# Binder mutants against an archaeal SCP2 domain-containing protein

The target was an SCP2 domain-containing protein from unclassified Candidatus Bathyarchaeota.

Target sequence: MLLRYESQEFSEELKKRMNSNKEYREKAKGMAWKTLFIVEDMCFAVYSDYLDGELVERKHVPSRQIDEYKKKADFVVGIPTYELSVEIAAGRKSLETLFMNRTLKLEGSVFKALQYRGAIELAGKITAQLTNESSIPSKEDFVKVFSEQGLL

Starting minibinder sequence: SMAAIVNRIKNPEVRKQFKQILKLLREVIKELEITNEQLIDFLRRVGEKHAKYDDIGLSKEFYYEFFGAARKFVEEHGKEALLEAFERLINN

Co-folded model of the target and the binder:
Amino acid sequence: MLLRYESQEFSEELKKRMNSNKEYREKAKGMAWKTLFIVEDMCFAVYSDYLDGELVERKHVPSRQIDEYKKKADFVVGIPTYELSVEIAAGRKSLETLFMNRTLKLEGSVFKALQYRGAIELAGKITAQLTNESSIPSKEDFVKVFSEQGLL
Amino acid sequence: SMAAIVNRIKNPEVRKQFKQILKLLREVIKELEITNEQLIDFLRRVGEKHAKYDDIGLSKEFYYEFFGAARKFVEEHGKEALLEAFERLINN
Repeated sequence: MLLRYESQEFSEELKKRMNSNKEYREKAKGMAWKTLFIVEDMCFAVYSDYLDGELVERKHVPSRQIDEYKKKADFVVGIPTYELSVEIAAGRKSLETLFMNRTLKLEGSVFKALQYRGAIELAGKITAQLTNESSIPSKEDFVKVFSEQGLL
Repeated sequence: SMAAIVNRIKNPEVRKQFKQILKLLREVIKELEITNEQLIDFLRRVGEKHAKYDDIGLSKEFYYEFFGAARKFVEEHGKEALLEAFERLINN
């Protein structure tokens, strides 16, 4: 049965795959940071906590708490639209290219991001594998589901 | 010049760390197909982010000076010349 993109089950499966991937864990050794990804056209936000490469928490943040979580995060990534966020998650768009052409917003240390570039690339590949196995809702259905959960 | 600015770094560990930043930047710039204009904009934004989010103990002025010099170098000599200059800085 297909997992629904960004369901709780999707988040738990992503954590499992990330944390059990030996190549990712080797490249992410020493990586300890908190990230906040924001899909700006709907204010959908995901907060991730990494410790020594392990993804220890992946949390959907209610829109009203975005400013609070920006203060906790070492990196804040702004993605302008849901459609683009799906393209990134599916591995069809590169984060580096989107940063270069100003499409993405990044607040945080460029040096630390470059330092763990290999780990970030592997995390993107793992995310893409799971996303391409998942049911991708329309923008309307996504907003409906997460509004009903009090997250939007 | 970029070389003169790097030579101002007195602490050997900080200098090594900055050279690692240059190595990583060179790798990314080399992989991306970007114009000289896009590279100049990228260098400006990278300089601003490093000045804001310094991890290694360099001043905001250092980052603005270095990346300012790097942007001027691209304006005068282009992307490939910058990549060669970074390589020399890394290996010196």

All complex structures were predicted, and every effect on binding was computed from them rather than measured.

## 1. D55->T

Following D55->T, the binder was predicted to bind much more weakly. In the parent, the best design so far, loop residue D55 packed against target K112 and formed a salt bridge with it. Threonine is uncharged and branches close to the backbone, which may have suited this loop poorly. The mutant could not be placed reliably on the target.

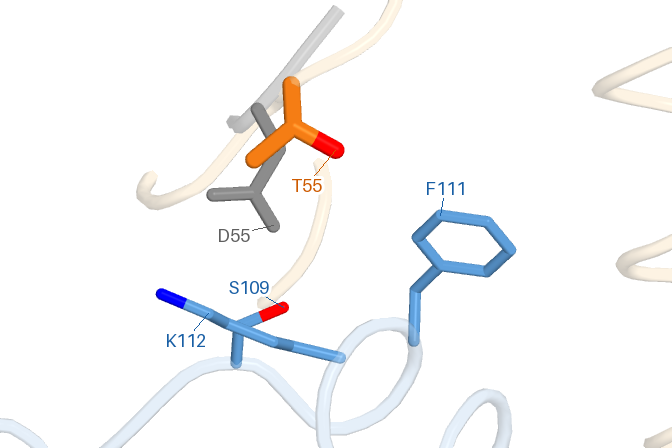
D55->T near target S109, F111 and K112, with the old side chain gray, the new one orange and target residues blue. These views use one predicted model apiece and draw its polar contacts as dashes; the description keeps to bonds found in a majority of the models.

## 2. R44->A

The complex bearing R44->A was likely no different in strength from the parent's. R44, in binder helix 3, lay close to the like charge of target R102, whereas alanine made no consistent contact. Any repulsion was apparently too small to matter, and the starting design remained the parent.

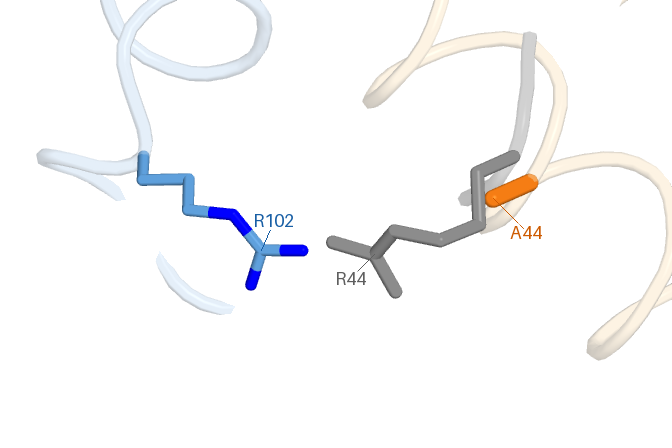
R44->A near target R102.

## 3. L32->F

The L32->F mutant's modelled grip was about as tight as before. Leucine and phenylalanine at this loop position both packed against target E96 and M100, so the larger ring found no new partner. Binder E31 also came near the like charge of target E96. The mutation was not kept.

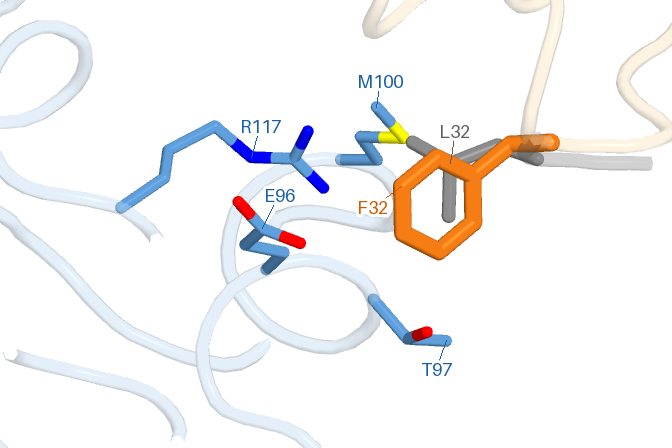
L32->F with target E96, T97, M100 and R117.

## 4. D41->N + Y53->S

In predicted binding, D41->N + Y53->S made the binder far inferior to the parent. D41, in helix 3, had formed a salt bridge with target R102. Loop residue Y53 had hydrogen-bonded to target E107 and lain across E107, G108 and S109. Asparagine removed the charge and serine the ring, and no dependable binding arrangement emerged. Either loss could have been responsible.

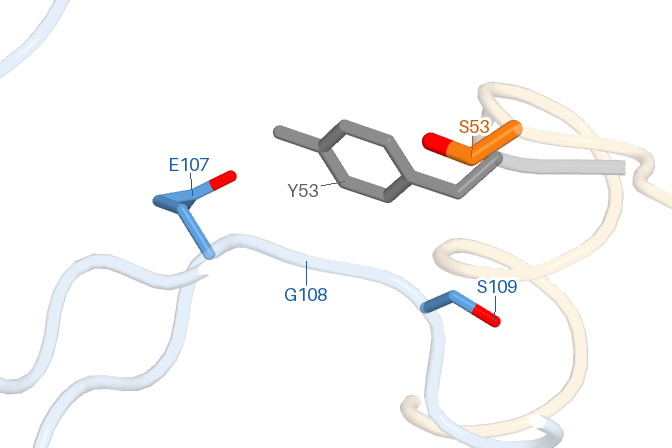
Y53->S, superimposed on the parent's pose, with target E107, G108 and S109.

## 5. Q17->I + D55->S

Q17->I + D55->S gave a much worse predicted binder. Q17, in helix 2, had only grazed target F111, while serine at 55 gave up the charge that paired with target K112. The mutant's position on the target was uncertain. The result resembled D55->T, but a contribution from Q17->I could not be excluded.

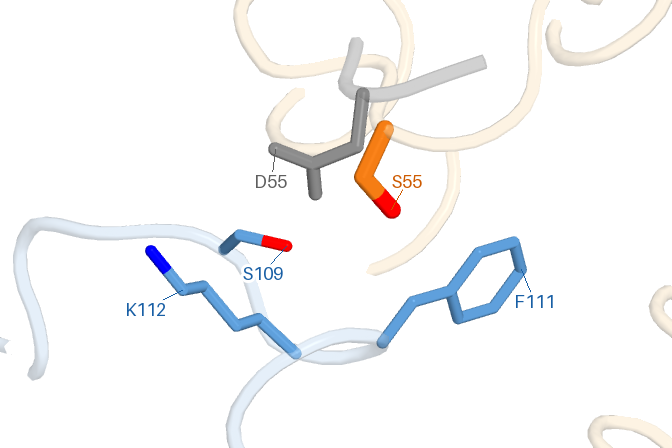
D55->S near target S109, F111 and K112.

## 6. I21->V

After I21->V, the binder was expected to bind about as strongly as before. Both residues packed from helix 2 against target F111, suggesting that the smaller hydrophobic side chain was sufficient. I21 was retained.

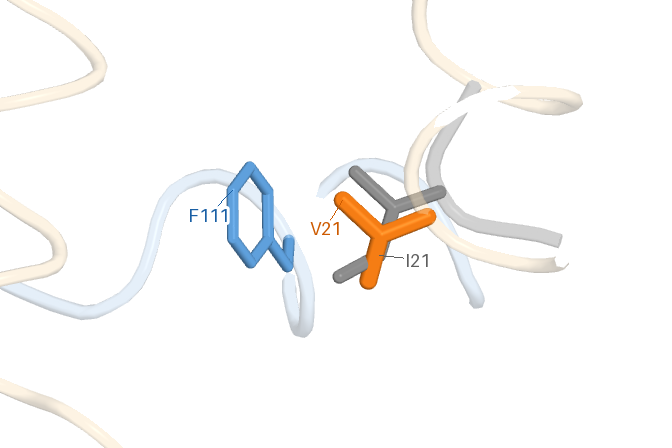
I21->V beside target F111.

## 7. D55->Q

The complex with D55->Q was likely about as tight as the parent's. Glutamine lost the salt bridge to target K112 but still packed against that residue and also against S109. A negative charge was therefore not essential in the models. Glutamine's reach may have compensated in a way that threonine and serine could not. D55 stayed in place.

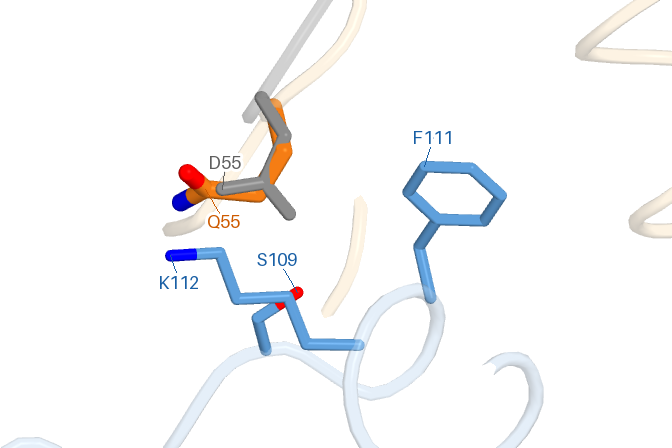
D55->Q with target S109, F111 and K112.

## 8. L32->F + F42->A

The computed grip of L32->F + F42->A was looser than before, and the mutant had no well-defined placement. In the parent, L32 touched target E96 and M100, and F42 packed from helix 3 against target F99 and M100. Because L32->F alone had been neutral, the likelier cause was F42->A, which stripped a large ring from this hydrophobic patch.

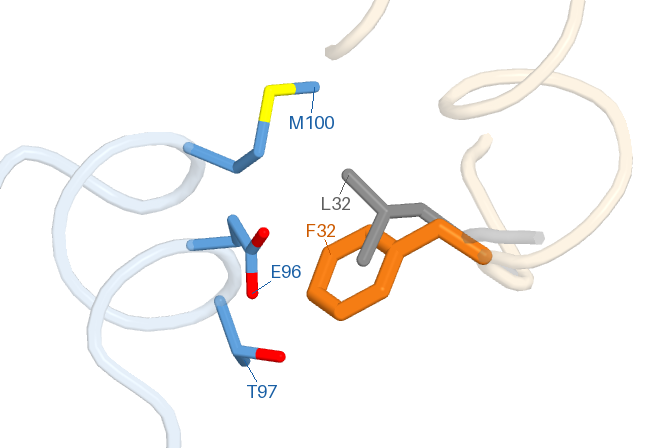
L32->F, overlaid on the parent's pose, with target E96, T97 and M100.

## 9. K49->L

For binding the target, K49->L presumably made the binder superior to the parent. K49, in helix 3, had formed a salt bridge with target E107, hydrogen-bonded to the L106 backbone and touched V110. Leucine gave up both polar interactions and packed against target F99, L106 and V110. Covering these nonpolar side chains was probably worth more than the charge pair. This mutant became the parent.

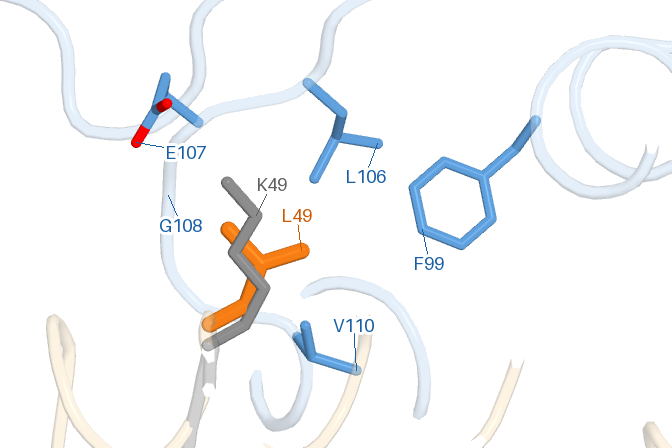
K49->L among target F99, L106, E107, G108 and V110.

## 10. R44->K + R45->F

R44->K + R45->F yielded a far worse binder in the predictions. Lysine at 44 made no lasting contact. Its helix 3 neighbour R45 had hydrogen-bonded to the backbone of target F99 and packed against F99 and R102, whereas phenylalanine, which has no side-chain donor, touched only R102. The earlier tolerance of R44->A pointed to position 45, although this pair did not isolate it.

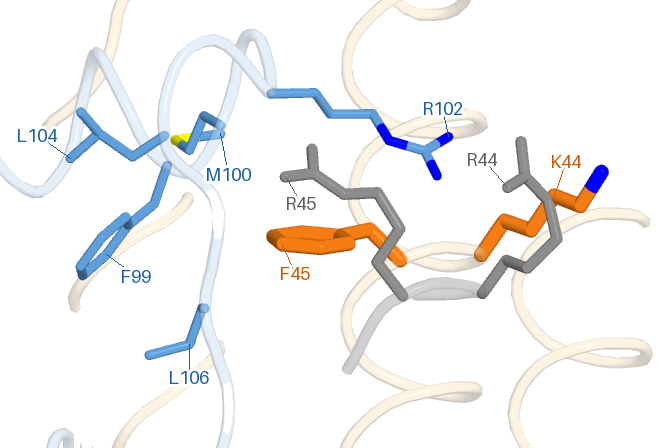
R44->K + R45->F near target F99, M100, R102, L104 and L106.

## 11. V46->I

Following V46->I, the binder was predicted to bind more strongly. V46, in helix 3, had made only marginal contact with target F99 and V110. Isoleucine packed against F99, so its extra carbon probably filled a small gap in the hydrophobic contact. The mutation was carried forward with K49->L.

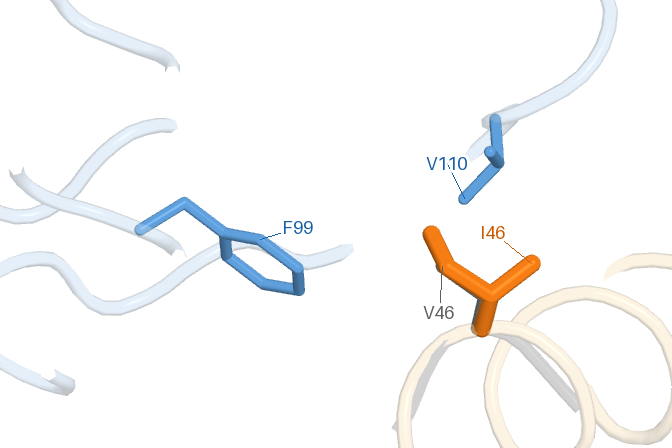
V46->I with target F99 and V110.

## 12. R45->Q

The complex bearing R45->Q was likely looser than the parent's. Glutamine kept the packing against target F99 and R102, hydrogen-bonded to the backbone of both F99 and M100, and removed the like-charge pairing with R102. These contacts did not explain the decline, and R45 was retained.

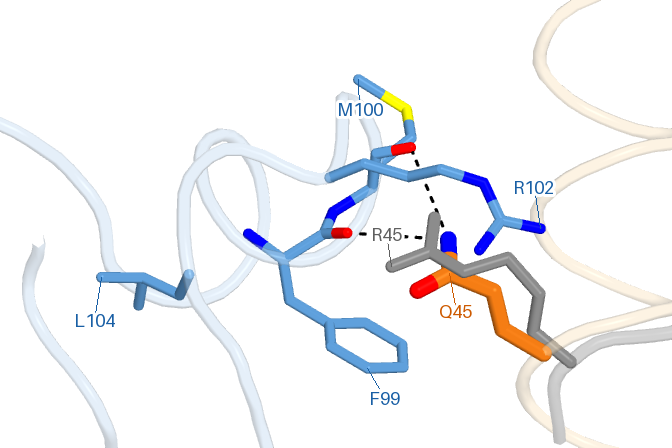
R45->Q near target F99, M100, R102 and L104.

## 13. E31->D

The E31->D mutant's predicted grip was neither tighter nor looser than before. The shorter acid in helix 2 preserved the salt bridge to target R117, and binder L24 gained a contact with target F111. With no net benefit, the parent was unchanged.

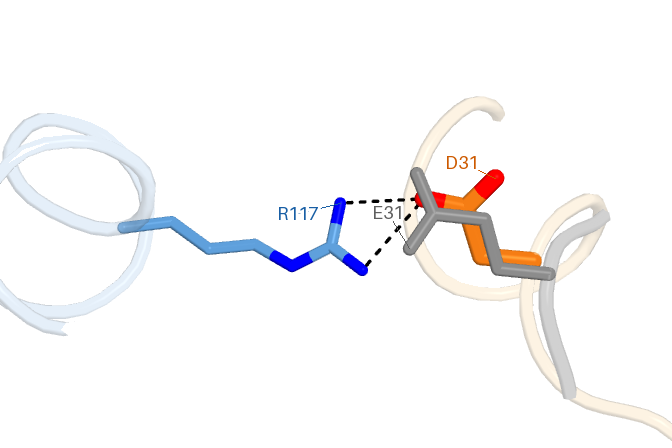
E31->D beside target R117.

## 14. L24->P + H50->M

In modelled binding, L24->P + H50->M made the binder far superior to the parent. L24, in helix 2, had packed against target L114 and Q115, whereas proline packed against L114 and R117. Binder I21 gained contacts with target L114 and Q115, and binder V28 with target E96. In helix 3, methionine touched target V110 as histidine had.

Proline usually disrupts helices, but here it may have let helix 2 settle closer to the target. Methionine may also have suited nonpolar V110 better than a polar ring did. Neither was tested alone, and both entered the new parent.

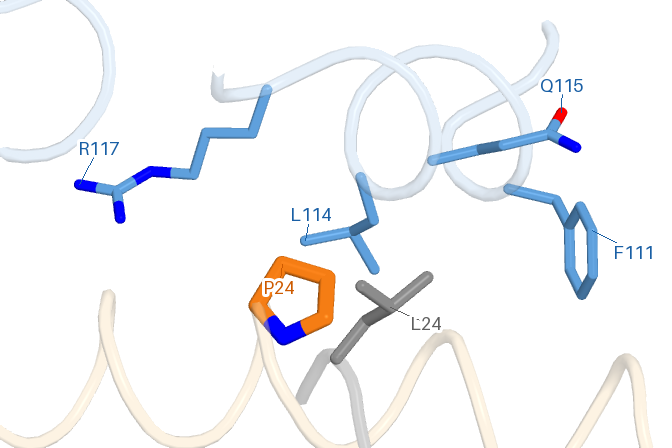
L24->P with target F111, L114, Q115 and R117.

## 15. E33->D + F42->Y

E33->D + F42->Y produced essentially no change in predicted binding. Loop residue E33 had just brushed target M100, and aspartate made no consistent contact. Tyrosine at 42 packed against target F99 and M100 as phenylalanine had, suggesting that the ring mattered and the hydroxyl added little. Neither mutation was kept.

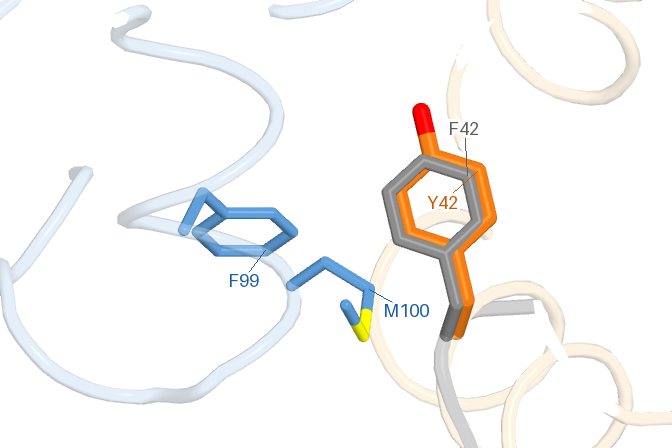
F42->Y with target F99 and M100.

## 16. E31->S

With E31->S, the binder was expected to bind about as strongly as before. E31 had formed a salt bridge with target R117 but also lay near the negative charge of target E121. Serine scarcely reached R117. The lost attraction and relieved repulsion may have cancelled, and E31 was retained.

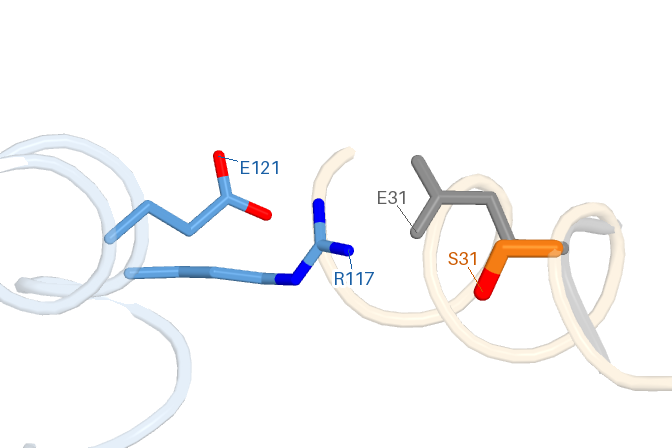
E31->S near target R117 and E121.

## 17. F18->Y

The complex with F18->Y was likely comparable in strength to the parent's. Both rings, on helix 2, only skimmed target F111, and the hydroxyl found no partner on the target. The parent was unchanged.

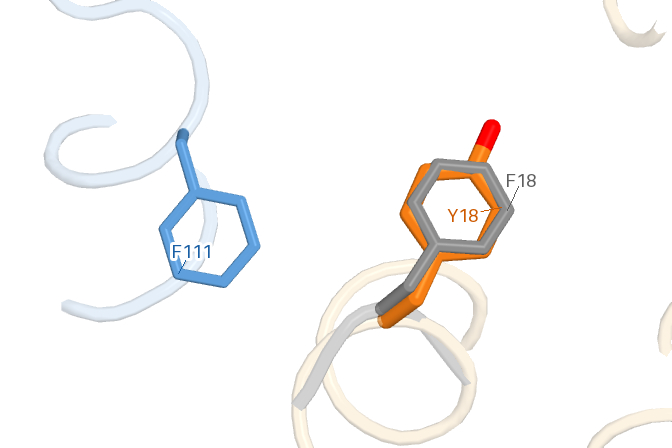
F18->Y near target F111.

## 18. Q17->F

The Q17->F mutant's predicted grip was much looser than before, with no reliable placement on the target. Q17's faint contact with target F111 did not account for so large an effect. Both mutants with a hydrophobic residue here fared poorly, so this helix 2 position may prefer a polar side chain.

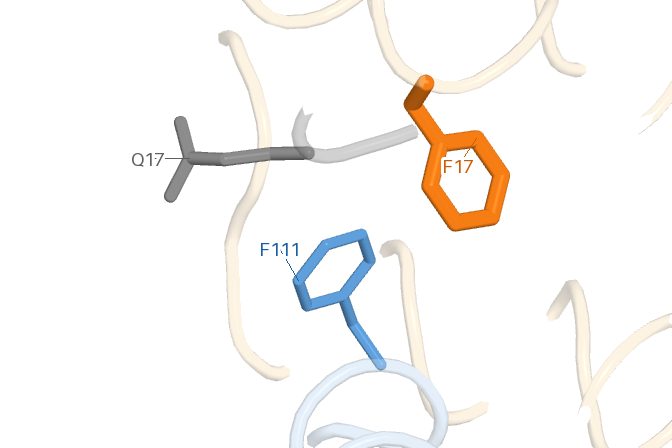
Q17->F, superimposed on the parent's pose, near target F111.

## Final design and the target's preferences

The best design carried L24->P + V46->I + K49->L + H50->M. It was predicted to bind far better than the starting design, through a confidently modelled interface.

Final sequence: SMAAIVNRIKNPEVRKQFKQILKPLREVIKELEITNEQLIDFLRRIGELMAKYDDIGLSKEFYYEFFGAARKFVEEHGKEALLEAFERLINN

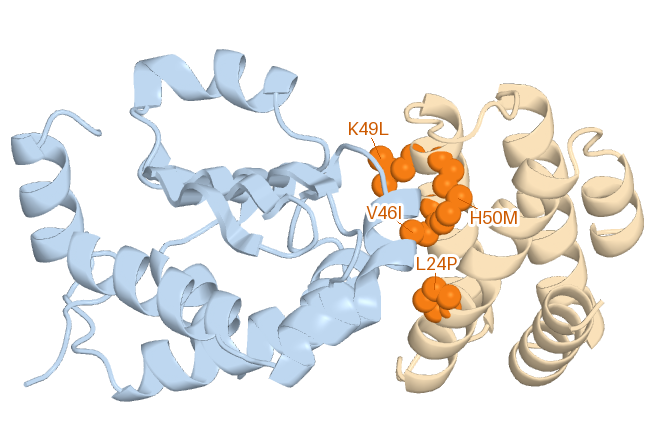
The final complex, with the target pale blue, the binder pale orange and side chains that differ from the start as orange spheres.

The predictions favored nonpolar coverage of target F99, M100, L106 and V110 by binder helix 3: an aromatic ring at 42, isoleucine at 46 and leucine at 49, even at the cost of a salt bridge. On helix 2, binder I21, P24, L25 and V28 covered the surface around target F111, L114 and R117. P24 and M50 were supported only as a pair.

Around this core, the models favored arginine at binder position 45, which hydrogen-bonded to the target backbone, and aspartate or glutamine at 55 beside target K112. Binder D41 and Y53, facing target R102 and E107, were best left intact, as replacing them together was costly. Binder positions 18, 21, 31, 32, 33 and 44 tolerated the substitutions tried. The predictions argued against threonine at 55, glutamine at 45 and phenylalanine at 17. On the less direct evidence of double mutants, they also disfavored alanine at 42, phenylalanine at 45, serine at 55 and isoleucine at 17.